# Reading the interface between a nanobody and a DUF4156 protein

The target was a DUF4156 domain-containing protein from Ignatzschineria, possibly a single domain of it: MTKRLLFLSALASVVIMGCATQEAEWRVGHASRSEAIVEIYAEGVEGFKKIVTAPDTEADEEANKICQGWGMKGARLIDQRVDKSTKKENAPLVTVDYVKKYQCLE

The starting binder was a 114-residue nanobody (VHH): QVQLVESGGGLVQAGGSLRLSCAASGSTISNYAVGWYRQAPGKQRELVAAILASGIALYADSVKGRFTLSRDNAKNTVYLQMNSLKPEDTAVYYCNVDADEVYWGQGTQVTVSS

Co-folded model of the target and the binder:
């Protein structure tokens, strides 16, 4: 009977603890029809605000659309990596790419 | 190598506006993120805003909604439009690029009087 009120109180606690975030949208990176490879990435700044990517399903959908536009059945996620912009320790501005690598399905 | 020159600072009353420029020479900066930092007297330097190579701009919460970053690749320049300025925005503002090496401008003073 009171479950919904308790749940709302827990959500309010989470909101109070809420951190500054930046939502990072998925973008098309490397894409090669001859390799049947699509990379989708989200970009942010490390150490500035917590990076929260858009839902993974949006990356999957974009990769599927590209593969299908090439005449293939869709895309399968085969790897994930994080690429950073700098080689230097303590660099003042470090960008990061969260990269999803997809193989197109024939 | 890259040289960065900030300009557009000055004295402005609270509620006013300034437009800072970070002009680059020596190499094109269009493929790199550019950060704007500020340092007020007695405080640590803080990242205020960054524009990514993709064109996405990120802002510190203290300036979000008041400051706008933009990039003009034809002029090899990044702009920081600063609106609704507050006395707490008073600082030296620096631009930074992390390309092959880390480059900093000399800084431009922004002073917001009450």
């Amino acid at each position: 009977m009171t479950k919904r009120l308790l749940f709302l109180s827990a959500l309010a606690s989470v909101v109070i603890m809420g951190c500054a975030t930046q939502e990072a949208e998925w973008r098309v990176g490397h894409a090669s029809r001859s390799e049947a490879i699509v990379e989708i990435y989200a970009e942010g700044v490390e150490g500035f605000k917590k990076i929260v990517t858009a839902p993974d399903t949006e990356a999957d959908e974009e990769a599927n659309k590209i593969c299908q536009g090439w005449g293939m059945k869709g895309a399968r996620l085969i790897d994930q990596r994080v690429d950073k912009s700098t080689k230097k320790e303590n660099a003042p501005l470090v960008t990061v790419d969260y990269v999803k690598k997809y193989q197109c399905l024939e | 190598q890259v040289q960065l020159v900030e300009s557009g600072g000055g004295l402005v009353q609270a509620g006013g506006s300034l437009r800072l420029s970070c002009a680059a020479s020596g190499s094109t900066i269009s493929n790199y993120a550019v950060g704007w930092y500020r340092q007020a007297p007695g405080k640590q330097r803080e990242l205020v805003a960054a524009i990514l190579a993709s064109g996405i701009a990120l802002y510190a919460d203290s300036v979000k909604g008041r400051f706008t970053l933009s990039r003009d690749n034809a002029k090899n320049t990044v702009y920081l439009q600063m609106n609704s300025l507050k006395p707490e925005d008073t600082a030296v503002y620096y631009c930074n690029v992390d390309a092959d090496e880390v480059y900093w401008g000399q800084g431009t003073q922004v002073t917001v009087s009450s």

Residues are numbered sequentially along each chain, without an antibody numbering scheme. All structures and outcomes here came from a predictive model, not from measurement, and real binding may differ.

The site combined strand and loop residues. The binder's CDR2 lay against the target's strand residues R27, E43 and V45, while its framework met the target's loop residues F48 and K49. Another target loop presented P92 and L93 to a surface drawn from all three CDRs and the framework. Each mutant was compared with the best design so far, called the current lead.

## 1. G35→L

Binder G35, in CDR1, only grazed target L93. Swapping it for leucine was predicted to weaken binding, and the starting design stayed the current lead. No reliable pose emerged, so crowding where glycine had left room is only a guess.

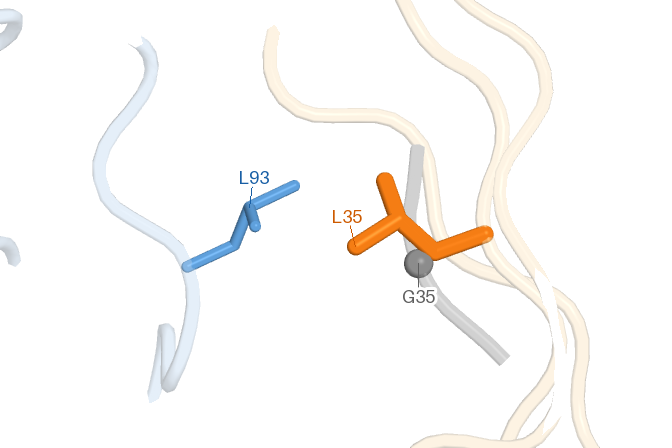
G35→L beside target L93, with the old side chain in gray, the new one in orange and target residues in blue. In every panel, a dashed line is a polar contact in that particular model; the text goes by what most predictions agree on, which may be fewer bonds.

## 2. A33→K

Also in CDR1, A33 rested against target L93. With lysine there, predicted binding was essentially unchanged, and the swap was not kept. The mutant could not be placed with confidence, leaving the lysine's contacts unknown.

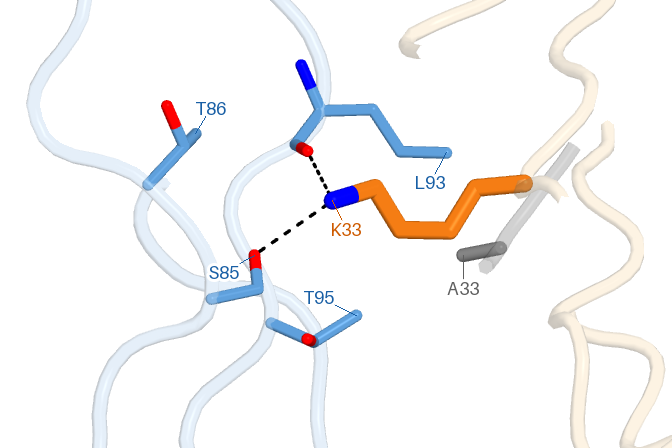
A33→K with target S85, T86, L93 and T95.

## 3. A50→V

A50 in CDR2 touched the same target L93. Valine was expected to bind about as well, so alanine stayed. The larger side chain reached target V45 as well as L93, suggesting that a little extra bulk fitted here but earned nothing.

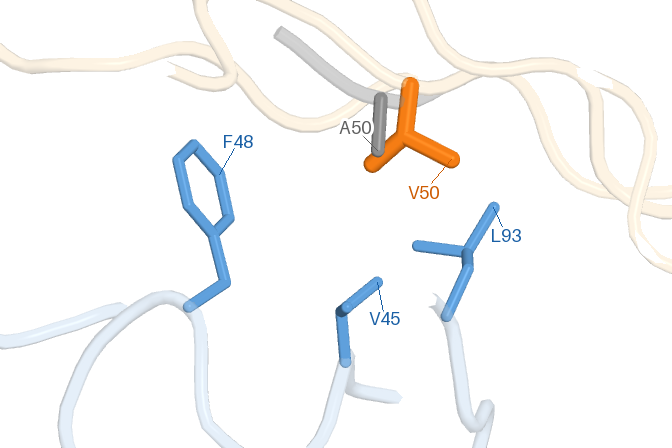
A50→V among target V45, F48 and L93.

## 4. L52→R and D98→M

L52 in CDR2 leaned on target E43, while D98 in CDR3 skimmed target S85, T86, A91 and L93. The double mutant was expected to be a stronger binder and became the current lead.

R52 formed salt bridges with target E43 and D97, hydrogen-bonded to the backbone of G44 and V96, and packed against E43, V45 and T95. M98 settled onto target A91 and L93. Both changes made chemical sense, with a positive charge now facing acids and a nonpolar chain facing a nonpolar loop, but their shares of the gain could not be separated.

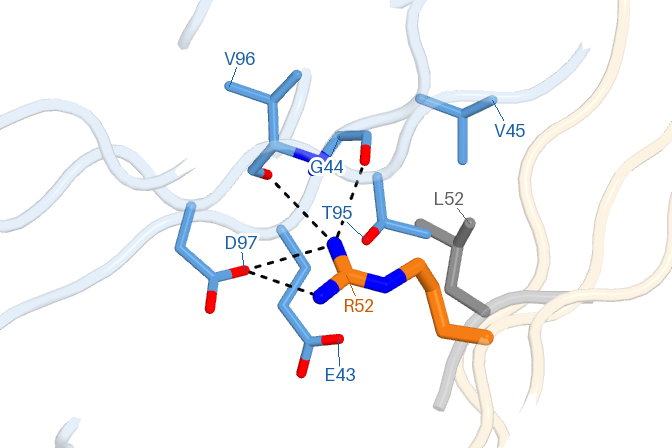
L52→R with target E43, G44, V45, T95, V96 and D97.

## 5. L58→Q

L58 in CDR2 lay across target G44, V45 and F48. Glutamine was predicted to strengthen binding, and this mutant took over as the current lead.

Q58 kept that packing, extended it to target I51, and hydrogen-bonded to the backbone of V45 and K49. Its amide probably satisfied backbone groups that leucine could only cover. Among other adjustments, binder D61 regained a salt bridge with target K49 that the starting design had made.

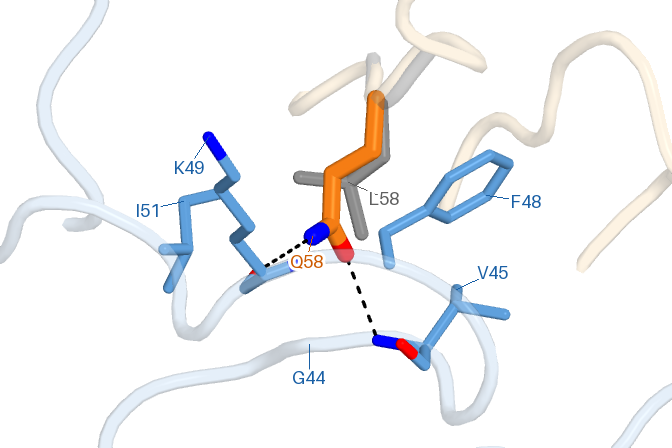
L58→Q with target G44, V45, F48, K49 and I51, the old binder overlaid on the new pose.

## 6. N96→T

N96 in CDR3 made only glancing contact with target P92 and L93. The threonine mutant was expected to be a stronger binder and was carried forward. T96 was just as peripheral, and some contacts elsewhere disappeared, including that of binder M98 with target A91. The contacts did not explain this gain.

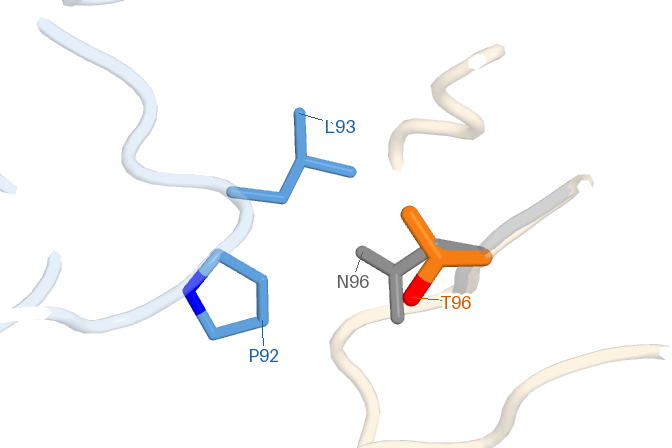
N96→T near target P92 and L93, the old binder overlaid on the new pose.

## 7. R52→F and I56→K

R52 held its network around target E43 and D97, whereas I56, also in CDR2, just brushed target E43 and I51. Together these swaps were predicted to weaken binding sharply, and both were discarded.

F52 still packed on the target strands but made none of arginine's salt bridges or hydrogen bonds. K56 sat against target R27, bringing positive charges together. Either change could have been costly.

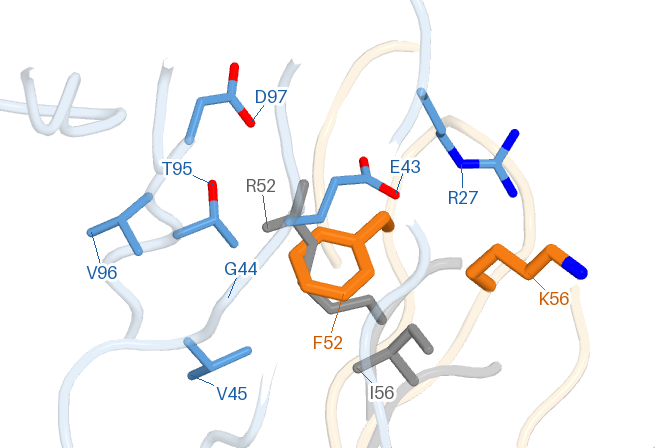
R52→F and I56→K with target R27, E43, V45, T95 and D97.

## 8. A33→L and V102→P

A33 contacted target L93, and V102 in CDR3 contacted target P92. This pair of swaps was predicted to strengthen binding, giving a new current lead.

L33 spanned target V45, L93, V94 and T95, apparently filling a mostly nonpolar patch that alanine was too short to cover. P102 stayed on target P92 and may have stiffened CDR3, while binder T96 now packed on target L93. Leucine made the more visible change, but neither swap was tested alone.

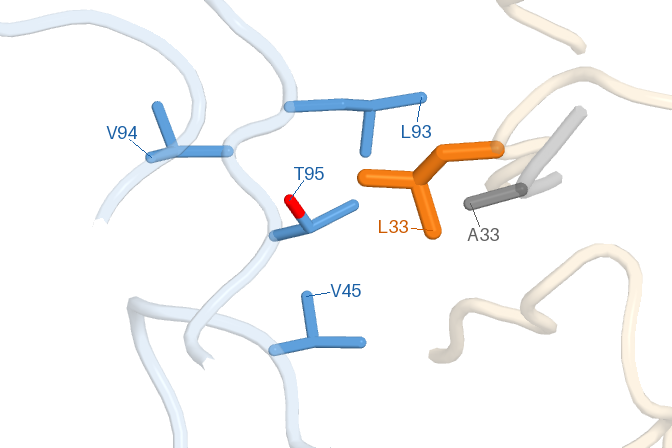
A33→L against target V45, L93, V94 and T95.

## 9. L33→I and G35→D

L33 covered the patch from target V45 to T95, and G35 lay at the edge of target L93. The mutant was expected to be a much weaker binder and was dropped. It had no trustworthy pose. Isoleucine branches closer to the backbone and may have fitted poorly, or aspartate may have put an unpaired charge beside the target's leucine.

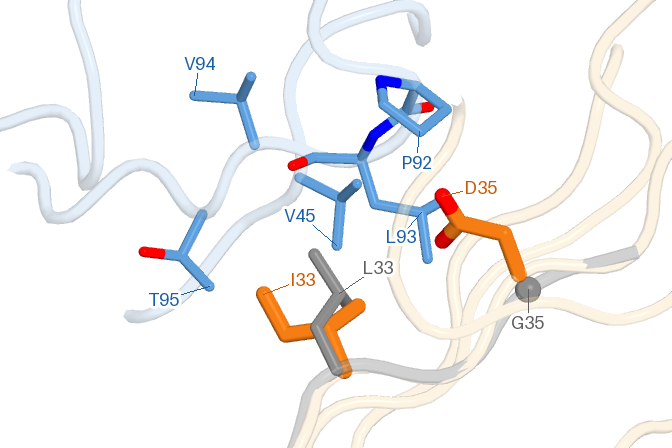
L33→I and G35→D near target V45, P92, L93, V94 and T95, the mutant overlaid on the earlier pose.

## 10. L33→K and A50→P

Here L33 was changed along with A50, which by now packed on target V45 and F48. Predicted binding weakened greatly, leaving the current lead in place, and no pose was convincing.

Lysine had been neutral when it replaced alanine in mutant 2, but this time it displaced leucine's broader packing. Proline, which lacks a backbone NH, may also have disturbed the strand leading into CDR2.

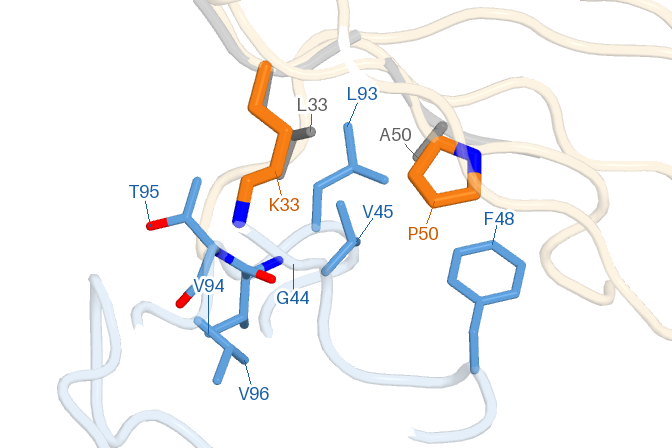
L33→K and A50→P near target V45, F48, L93, V94 and T95, the mutant overlaid on the earlier pose.

## 11. G35→I and V97→P

Binder G35 and V97, the latter in CDR3, each had only slight contact with target L93. A far weaker binder was expected from the combination, which was set aside.

I35 did pack on target L93, while P97 made no lasting contact. The pose shifted, however, and framework Y37 lost both its packing and its backbone hydrogen bond to target P92. As with leucine in mutant 1, bulk at 35 may have obstructed the target loop, although proline could also have distorted CDR3.

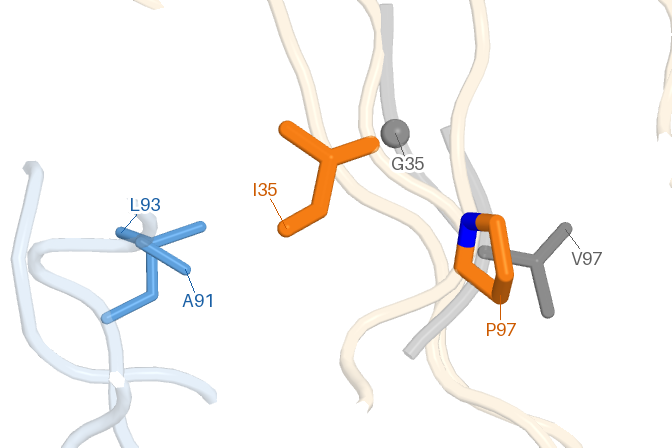
G35→I and V97→P with target A91 and L93, the old binder overlaid on the new pose.

## 12. V97→A

This swap shortened binder V97, on the fringe of target L93. It was predicted to leave binding about where it was, and valine was retained. A97 was equally marginal, so this side chain probably contributed little to the interface.

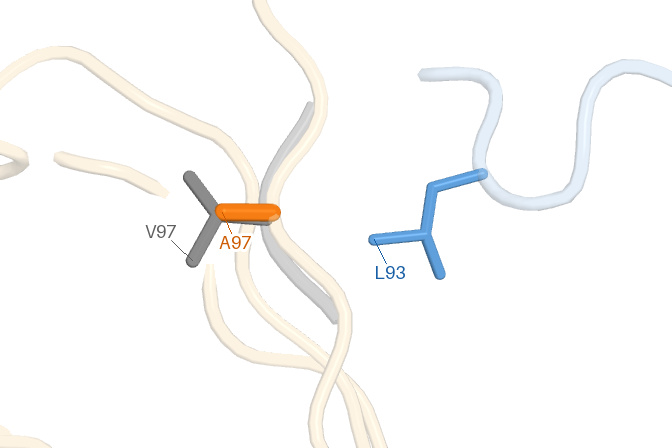
V97→A beside target L93.

## 13. V34→W and S54→Q

V34 in CDR1 scarcely met target L93, while S54 in CDR2 hydrogen-bonded to target E43. The swaps were predicted to weaken binding severely and were not adopted.

Q54 lost that hydrogen bond, and W34 gained no real contact. Binder L33 also let go of target V94 and T95, and R52 lost its bond to the target's G44 backbone. Position 34 usually points into a nanobody's core, so tryptophan may have displaced its neighbors, or glutamine may have been too long for serine's role.

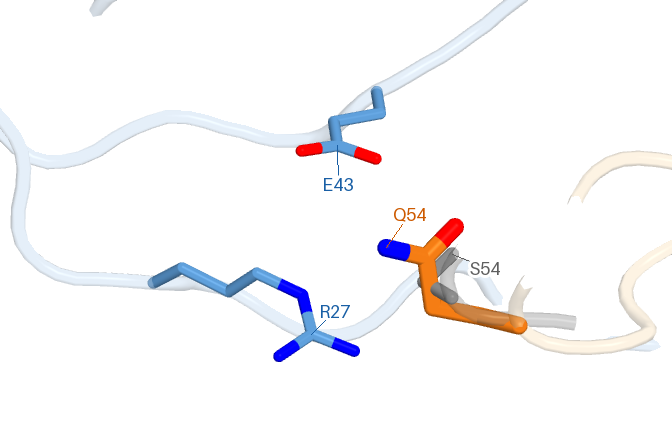
S54→Q with target R27 and E43.

## 14. A50→V and R52→K

A50 sat on target V45 and F48, and R52 linked target E43 and D97. This mutant was expected to bind much more weakly, so the current lead stood.

V50 added contact with target L93. K52 kept the salt bridge to target E43 but lost D97 and the backbone hydrogen bonds, and the pose moved. Since valine had been neutral in mutant 3, albeit in an earlier design, lysine was the likelier cause. Its single amino group cannot span partners as arginine's broad guanidinium does.

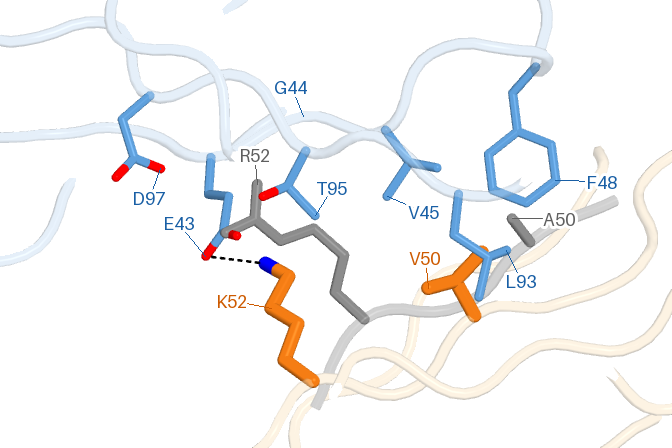
A50→V and R52→K with target E43, V45, F48, L93, T95 and D97.

## 15. L33→R and V34→T

L33 packed on target V45, L93, V94 and T95, and its neighbor V34 hardly reached target L93. The prediction was for far weaker binding, and neither swap was kept. Without a dependable pose the cause remained uncertain: arginine may have suited the nonpolar patch poorly, or threonine may have unsettled the binder's core.

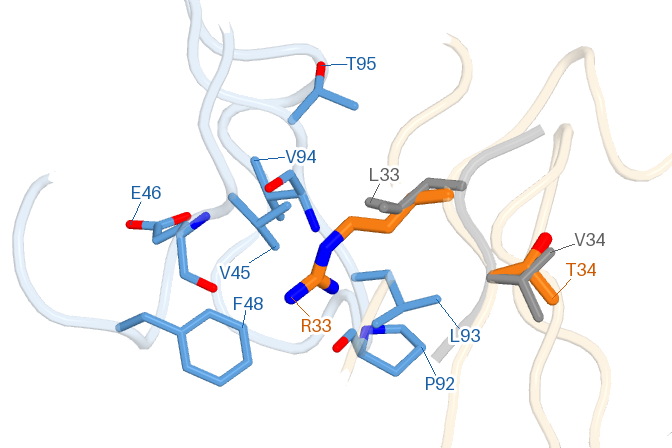
L33→R and V34→T near target V45, F48, L93, V94 and T95, the mutant overlaid on the earlier pose.

## 16. R52→D

This swap reversed the charge of R52, the partner of target E43 and D97. On its own it was predicted to weaken binding drastically, and arginine stayed.

The pose shifted, and D52 paired with target R27 instead. Binder S54 lost target E43, and L33 lost target V94 and T95. Repulsion from the target's acids probably pushed CDR2 out of place, and the new salt bridge did not compensate.

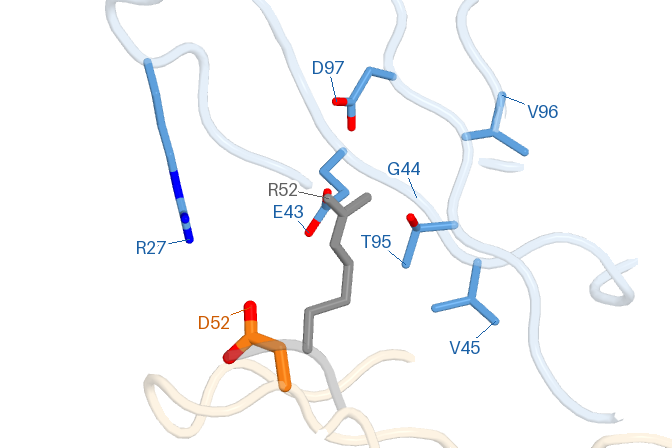
R52→D with target R27, E43, V45, T95 and D97.

## What the predictions favor

The best design was mutant 8, which carried A33→L, L52→R, L58→Q, N96→T, D98→M and V102→P. It had a confidently modelled interface and was expected to be a far stronger binder than the starting design.

Its sequence was: QVQLVESGGGLVQAGGSLRLSCAASGSTISNYLVGWYRQAPGKQRELVAAIRASGIAQYADSVKGRFTLSRDNAKNTVYLQMNSLKPEDTAVYYCTVMADEPYWGQGTQVTVSS

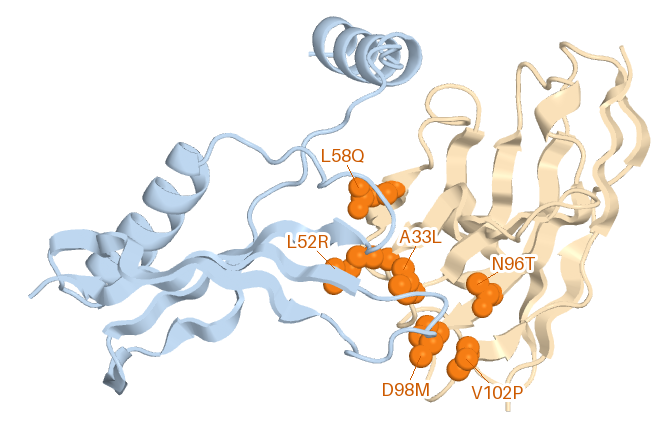
The final complex, with the target in pale blue, the binder in pale orange and side chains that differ from the start as orange spheres.

Around target E43 and D97, the predictions favor arginine at binder position 52, where it reaches both acids and the nearby backbone, with a small hydrogen-bonding serine at 54. At 58 they favor glutamine, which packs on target F48 and I51 while bonding to the backbone of V45 and K49. Binder L47 and A50 add packing on target F48, and D61 pairs with target K49.

Around target P92 and L93, they favor mostly nonpolar cover: leucine at 33, methionine at 98 and proline at 102, although each arrived alongside another swap. Framework Y37 and W104 hold target P92, and threonine is preferred at 96 for reasons that remained unclear.

The clearest things to avoid are an acid at 52 and bulk at 35, where every replacement for glycine came with weaker predicted binding. Evidence from paired swaps also cautions against lysine or phenylalanine at 52, a charged residue in place of L33, changes at 34 or 54, proline at 50 or 97, and a positive charge at 56 beside target R27.